# Fitting a minibinder to the helix and strand surface of an Lrp/AsnC regulator

The site on this Lrp/AsnC family transcriptional regulator, from an unclassified Mesorhizobium, poses a mixed chemical problem. Greasy side chains from a helix and neighbouring strands lie among charged residues and glycine-containing loops. A binder has to cover the nonpolar surface without leaving the polar groups around it short of partners.

The target sequence is: MTILDAIDHKILRELRADARVSTVDLAARVGLSPTPCARRVKRLEDSGVIQGYAARINPSAMGLAICVIVSVRLGKQGPEGAGEFLREVAKRPEITECLLVTGNIDYLLRVWVKDIAALRNFISNVLQSIPSVAETSTMVVLNLD

The starting binder, 63 residues long, is: SEREFLERLLRKQEDFRHFIAENRGTPIARNFMRIASAVYGMTAEQALRAAQRQIDRLRAALA

Predicted starting complex, target first:
């Protein structure tokens, strides 16, 4: 179990806002010299408090103009039906997020495609063709990230 | 009911954990972990432990 002090929380806030901040600048912002600051960051990484770093990439720069959230309800319960669905999800590069959720639906997917024809093909021929999928509902994201 | 809600949630978590465990060490799990983690970069092993913690909480609530 990792216990976080006030300086650890400041480090996490700064890194969440800008993970490319230099050690010198980070240390100054949190009230440390660079060596103890770097040591704290490494501890946060090694303990799994910091789970990783990733670039946020503009999908429209990649030619992907349409983002949708697709709710999915599975008809068949248990590991066979869920496994069938999740294996297909894992294969599809269009799917950038998959959330297991509570309620009447089972999963929310974030999907990026280049155009409406690609969206229709993905919904009809990829998602709805999966036998364990009982229902899908598609919501177009209007405020693109 | 509250019990039925929690039981459904437990089964969902168990199915998810089973999927990751079954596919651990394969491209399927690696590709899935890129899209399934809210914080990106979570390993399959971290996901298994997180799922088990949630399963343990749900089982305790149902006991």
């Amino acid at each position: 179990m990792t216990i976080l002090d006030a300086i650890d929380h400041k480090i996490l806030r700064e890194l969440r806002a800008d993970a490319r901040v230099s050690t010198v600048d980070l240390a100054a912002r949190v009230g440390l010299s660079p060596t103890p600051c770097a040591r704290r960051v490494k501890r946060l990484e090694d303990s799994g408090v910091i789970q990783g770093y990733a670039a946020r990439i503009n999908p429209s720069a990649m030619g992907l103009a349409i983002c949708v959230i697709v709710s999915v309800r599975l008809g068949k319960q248990g590991p066979e039906g869920a496994g069938e669905f999740l294996r297909e999800v894992a294969k599809r590069p269009e799917i950038t997020e998959c959330l297991l959720v509570t309620g009447n639906i089972d999963y929310l997917l974030r999907v990026w495609v280049k155009d409406i024809a690609a969206l229709r093909n993905f919904i009809s021929n990829v998602l709805q063709s999966i036998p364990s999928v009982a229902e899908t509902s598609t919501m177009v994201v209007l405020n693109l990230d | 009911s509250e019990r039925e809600f929690l039981e459904r949630l437990l089964r969902k978590q168990e199915d998810f954990r089973h999927f990751i465990a079954e596919n651990r060490g394969t491209p399927i799990a690696r590709n899935f972990m890129r899209i399934a983690s809210a914080v990106y970069g979570m390993t399959a092993e971290q996901a298994l432990r997180a799922a088990q913690r949630q399963i343990d909480r749900l089982r305790a609530a149902l006991a």

All structures here are predictions, and every change in binding is a computational model's assessment of them, not a measurement.

At the start, the binder's first helix sets F16 against target L100 and F19 against target L86 and R87, while its K12 forms a salt bridge with target D106. The second helix brings binder I28, F32 and I35 to the target's helix and the strand around C98. Each step is made on, and compared with, the best design so far.

## Step 1: I35→L and G41→A

Put simply, I35→L with G41→A is predicted to make this binder stick about as tightly as before. Binder I35, on the second helix, touches target V89 and the stretch from I95 to C98, and its backbone hydrogen bonds to that of C98. Leucine keeps only I95 and T96, while loop position 41 grazes target Q51 as either glycine or alanine. The contacts do not explain why this thinner interface fares no worse. The starting design stays.

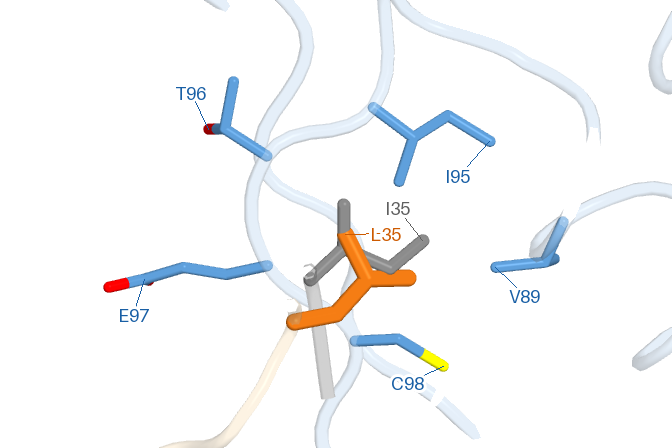
I35→L beside target V89 and I95 to C98, with the old side chain gray, the new one orange and the target's residues blue. Dashes in these pictures mark polar contacts in a single prediction; the text goes by what most predictions agree on, which may be fewer bonds.

## Step 2: D15→N and V39→G

Here D15→N and V39→G are examined together, and predicted binding is enhanced. On the first helix, binder D15 hydrogen bonds to the backbone of target G78. Asparagine bonds to the backbone of Q77 instead and keeps the contacts with P79 and A82. A neutral amide can donate as well as accept hydrogen bonds, which may suit this loop. Binder position 39 has no lasting target contact either way, but its share of the gain cannot be separated. Both substitutions are carried forward.

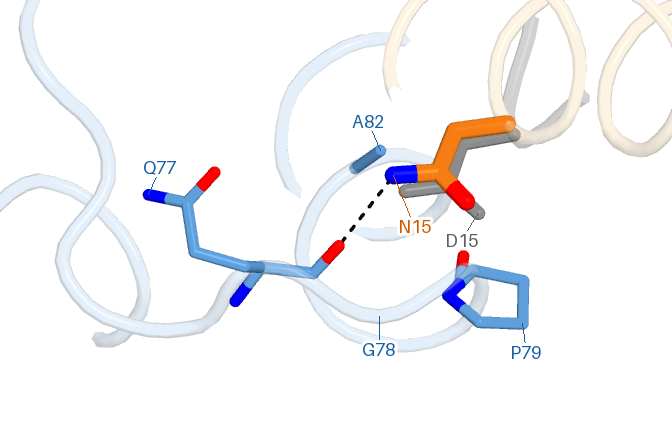
D15→N beside target Q77, G78, P79 and A82.

## Step 3: N15→Q and F19→K

With N15→Q and F19→K, affinity will probably fall sharply, and the model can no longer place the binder reliably. Glutamine lengthens the side chain that reaches target Q77. Lysine replaces a ring lying against target L86 and R87 with a positive charge, plausibly unwelcome beside arginine. Either could be responsible, and neither is kept.

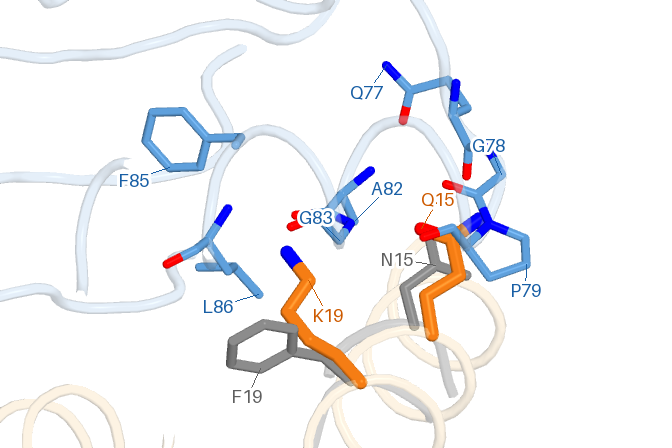
N15→Q and F19→K, laid onto the earlier design's pose, with target Q77 to P79, A82, G83, F85 and L86.

## Step 4: F5→E and F19→L

With F5→E and F19→L, computed binding comes out weaker than for the best design so far, and the pose is uncertain. Binder F5, early in the first helix, only brushes target T102 by now. That makes F19 the likelier culprit, since leucine may cover target L86 and R87 less well than a flat ring, though the new charge at position 5 could also matter. The pair is dropped.

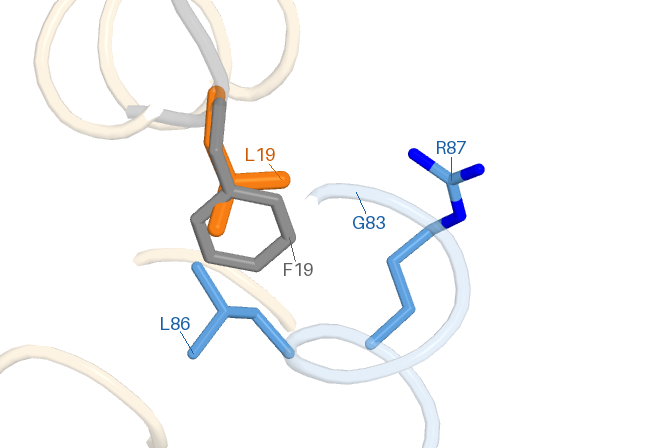
F19→L beside target G83, L86 and R87.

## Step 5: N31→I

N31→I is predicted to make the binder stick less tightly. This second-helix position goes from skimming target A90 to resting against it, so the added nonpolar contact does not account for the loss. Perhaps a β-branched side chain sits poorly at this point in the helix. Asparagine stays.

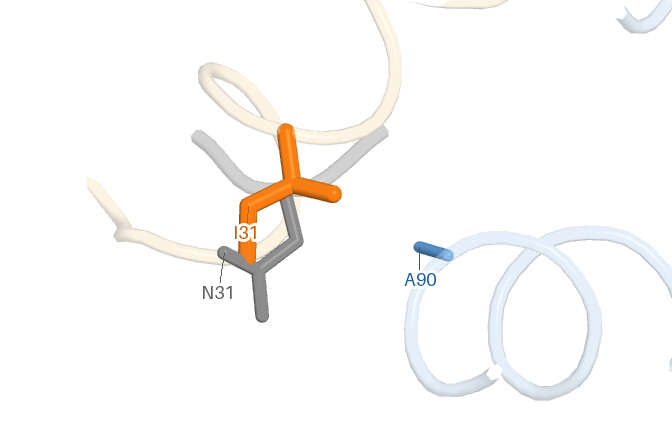
N31→I beside target A90.

## Step 6: L9→Y and A29→L

Next come L9→Y and A29→L, which enhance predicted binding. Tyrosine on the first helix meets target T102 just as leucine does, and position 29 on the second helix stays clear of the target.

The differences appear elsewhere. Binder E22 gains a salt bridge with target R87, and binder S37 gains contact with L99 and a backbone hydrogen bond to C98, while binder K12 loses touch with target L100. This suggests a small resettling of the binder, attributable to neither substitution alone. Both are carried forward.

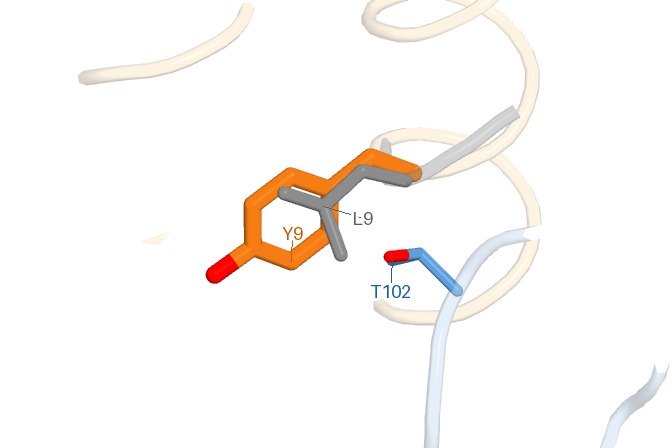
L9→Y beside target T102.

## Step 7: H18→Y, F32→K, S37→A and Y40→R

Given H18→Y, F32→K, S37→A and Y40→R, affinity is expected to drop steeply, with no trustworthy pose. Binder F32 lies against target L86, V89, A90 and C98, and putting a charge on that greasy patch is the obvious suspect. However, the set also alters binder H18 against target P79, S37 beside the C98 strand, and Y40, which grazes target Q51 and A54. All four are discarded.

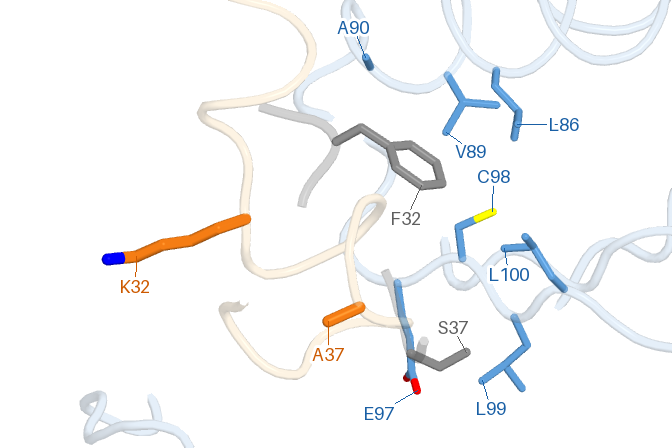
F32→K and S37→A, laid onto the earlier design's pose, with target L86, V89, A90 and E97 to L100.

## Step 8: H18→F and I35→Q

With H18→F and I35→Q, modelled binding comes out far weaker, and the binder's placement is unresolved. Phenylalanine removes the polar ring atoms next to target P79, while glutamine puts an amide where isoleucine lies along target I95 to C98. Since leucine was tolerated at binder position 35, nonpolar character may be what counts there, although H18→F clouds that reading. Neither is retained.

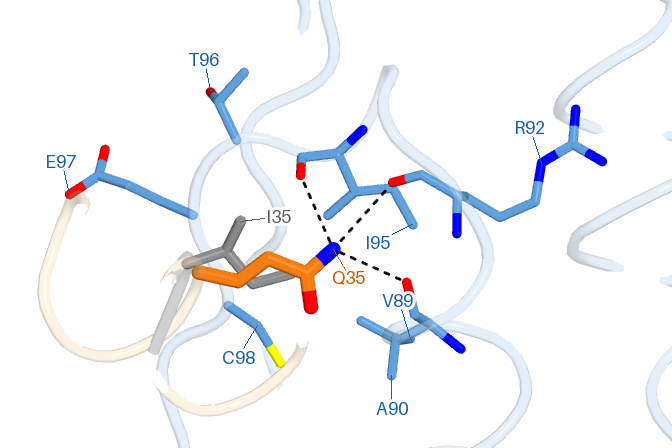
I35→Q among target V89, A90, R92 and I95 to C98.

## Step 9: K12→N, N15→T, N31→M and F32→V

Together, K12→N, N15→T, N31→M and F32→V are predicted to loosen binding greatly, leaving no convincing complex. Binder K12 reaches target D106 and the backbone of V101 and I105, a job for which asparagine is short and uncharged. Threonine may not reach target Q77, valine offers less surface to the L86 patch, and methionine changes the contact with A90. The blame cannot be divided, and the set is dropped.

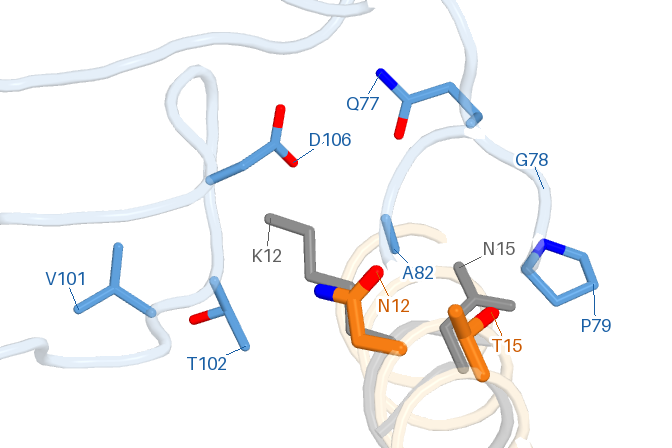
K12→N and N15→T, laid onto the earlier design's pose, with target Q77 to P79, A82, V101, T102 and D106.

## Step 10: H18→Y and S37→M

When H18→Y is paired with S37→M, predicted binding is greatly diminished and the pose becomes unreliable. Methionine may crowd the binder loop where its backbone pairs with target C98, or tyrosine may be too large against target P79. Every variant with a bigger ring at position 18 has fared badly, but always alongside other changes. Both are left behind.

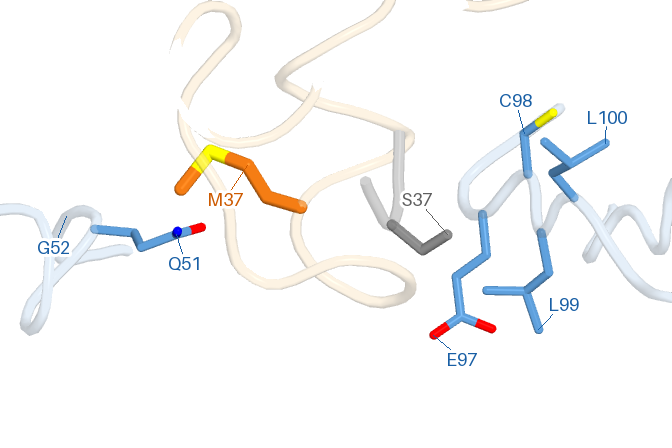
S37→M among target Q51, G52 and E97 to L100.

## Step 11: F16→D and E22→N

With F16→D and E22→N, both on the first helix, affinity will probably decrease a great deal, and the model finds no dependable arrangement. Aspartate puts a charge where the ring covers target L100, and asparagine cannot keep the salt bridge to target R87. Burying a carboxylate against leucine is likely to be costly. The best design so far is unchanged.

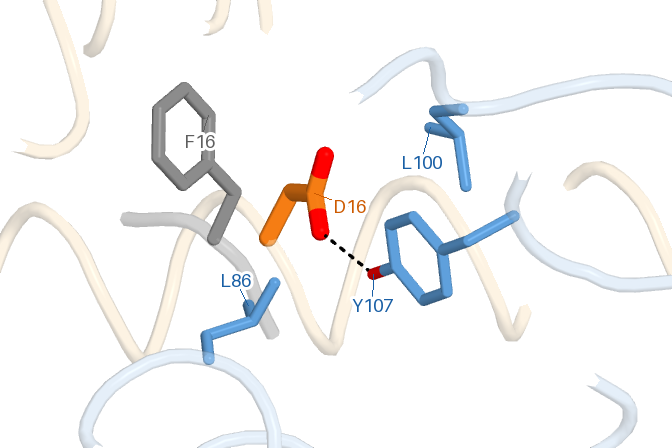
F16→D beside target L86, L100 and Y107.

## Step 12: Y9→L, F16→Y, N31→R and A38→G

With Y9→L, F16→Y, N31→R and A38→G, computed binding comes out stronger. Binder Y16 keeps target L100 and also reaches L86, spanning strand and helix. The restored L9 still meets target T102, R31 only skims A90 and K91, and G38 in the loop brushes E97 and L99.

Elsewhere, binder R8 gains a hydrogen bond to the backbone of target N104, and K12 regains L100. Binder E22 loses its salt bridge and S37 its contact with L99, so neither interaction seems essential. Tyrosine's wider reach is an attractive explanation, but it is not isolated. All four go forward.

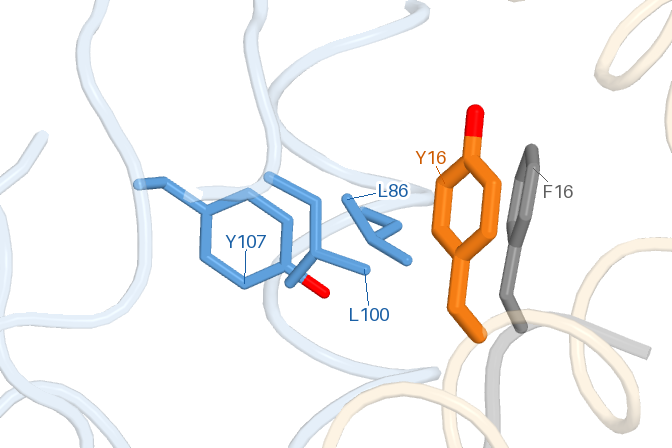
F16→Y beside target L86, L100 and Y107.

## Step 13: K12→L, N15→K, Y16→E and F32→P

The combination K12→L, N15→K, Y16→E and F32→P is predicted to make the binder stick far less tightly, with no credible pose. Leucine cannot replace lysine's bonds to target D106 and the backbone of V101, G103 and I105. Position 15 gains a charge beside target Q77, glutamate faces L86 and L100, and proline removes a ring while probably distorting the second helix. Any of these might suffice, and none is kept.

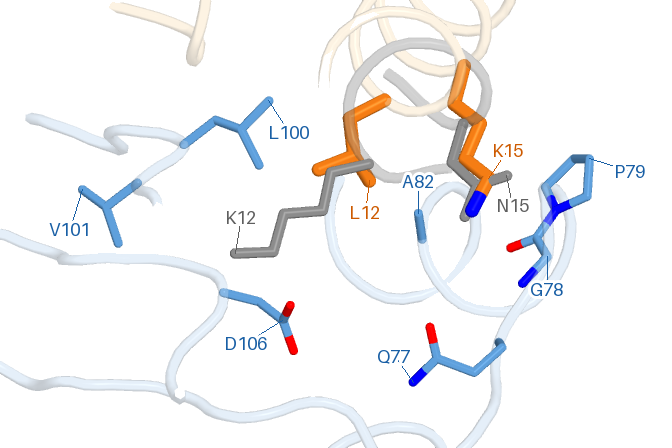
K12→L and N15→K with target Q77 to P79, A82, L100, V101 and D106.

## Step 14: F5→Q

Here F5→Q is examined alone, and predicted binding is enhanced. Binder F5 has only a glancing contact with target T102 and G103, and glutamine has no persistent contact at all. No new interaction explains the gain, though a polar, helix-friendly residue may suit this peripheral position better than a poorly buried ring. Q5 is carried forward.

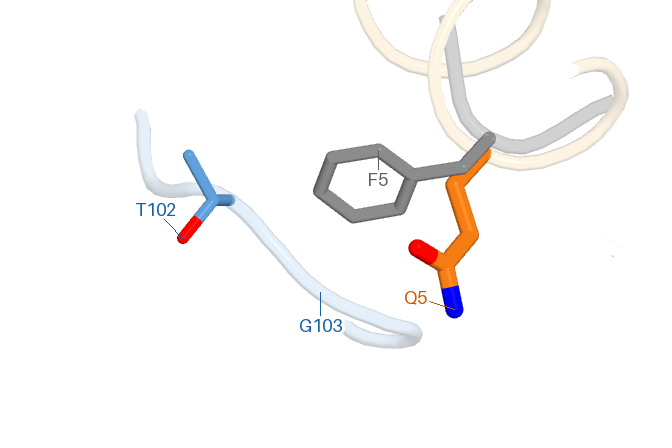
F5→Q beside target T102 and G103.

## Step 15: I35→P and A36→Y

Given I35→P and A36→Y, affinity is expected to decrease sharply. Binder position 35 loses its hold on target I95 to C98, and the backbone hydrogen bonds to C98 from both it and S37 disappear. Tyrosine at loop position 36 merely grazes target E97, where alanine grazed C98. New bonds from binder R31 to the backbone of target R92 and I95 do not compensate. Proline, rigid and lacking a backbone NH, plausibly disrupts the pairing with the strand. The pair is dropped.

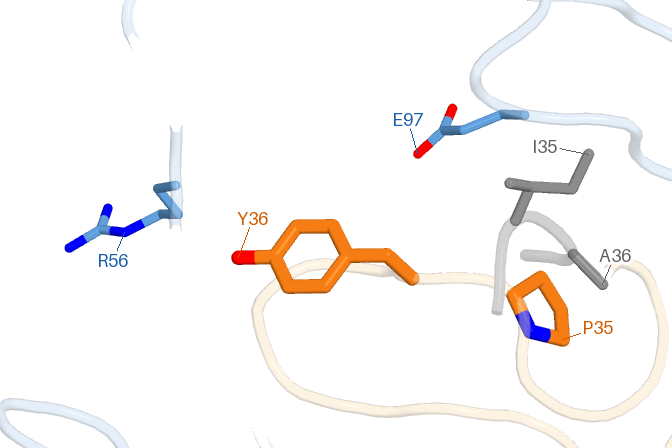
I35→P and A36→Y, with the old binder laid onto the new pose, near target R56 and E97.

## Step 16: F19→Y and S37→D

With F19→Y and S37→D, modelled binding comes out much weaker, and the binder has no well-defined position. Tyrosine adds a hydroxyl to the ring against target L86 and R87, where it may find no room or partner. Aspartate brings a charge to the C98 strand, near acidic target E97. The effects cannot be separated, and neither substitution stays.

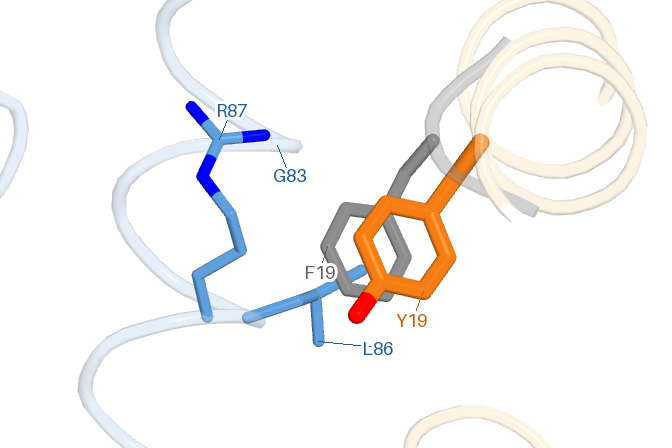
F19→Y beside target G83, L86 and R87.

## Step 17: Y16→V

Put simply, Y16→V is predicted to make the binder stick less tightly. Valine keeps target L100 and picks up Y107, but loses L86. Binder R8 also loses its hold on target G103 and N104, although F19 gains G83 and I35 regains V89. Being nonpolar is apparently not enough at position 16, where a ring's size seems to help seat the first helix. Tyrosine stays.

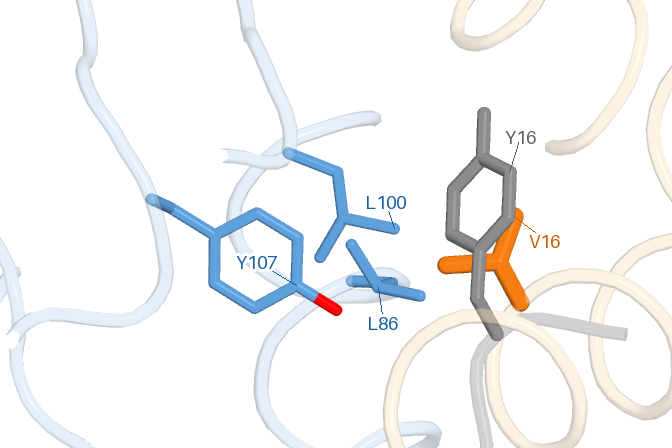
Y16→V beside target L86, L100 and Y107.

## The final design

The best design overall comes from step 14, and its sequence is: SEREQLERLLRKQENYRHFIAENRGTPILRRFMRIASGGYGMTAEQALRAAQRQIDRLRAALA

It differs from the start by F5→Q, D15→N, F16→Y, A29→L, N31→R, A38→G and V39→G. It is predicted to bind far better, with a confidently modelled interface.

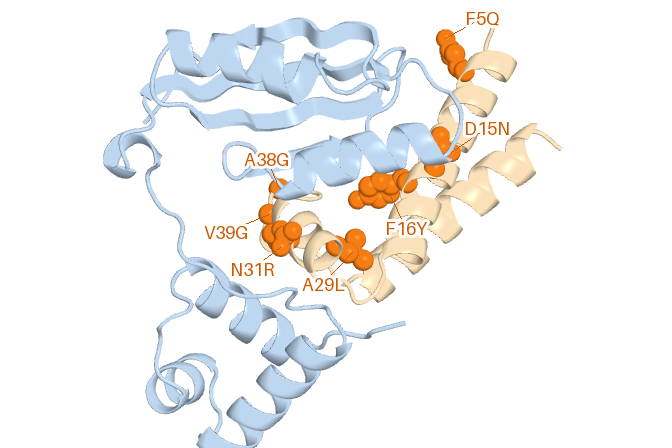
The whole final complex, with the target pale blue, the binder pale orange and the side chains that differ from the start as orange spheres.

## What this target wants from a binder

The predictions favor aromatic side chains over the target's greasy centre: binder Y16 across L86 and L100, F19 against L86 and R87, and F32 over L86, V89, A90 and C98. Binder L9, H18 and I28 add flanking contacts. Along the target strand they favor an aliphatic residue at binder position 35 and serine at 37, both pairing through their backbones with target C98.

Around that centre, they favor long positive side chains at binder positions 8 and 12, reaching target D106 and the neighbouring loop backbone. Binder R11 and a neutral N15 supply hydrogen bonds to target Q77, and glutamine suits the peripheral position 5.

Single substitutions argue against valine at binder position 16 and isoleucine at 31. Less certainly, because the changes came in groups, the predictions disfavor charges or smaller side chains in place of the central rings, proline in the second helix, larger rings at 18, and replacing K12, F19 or S37.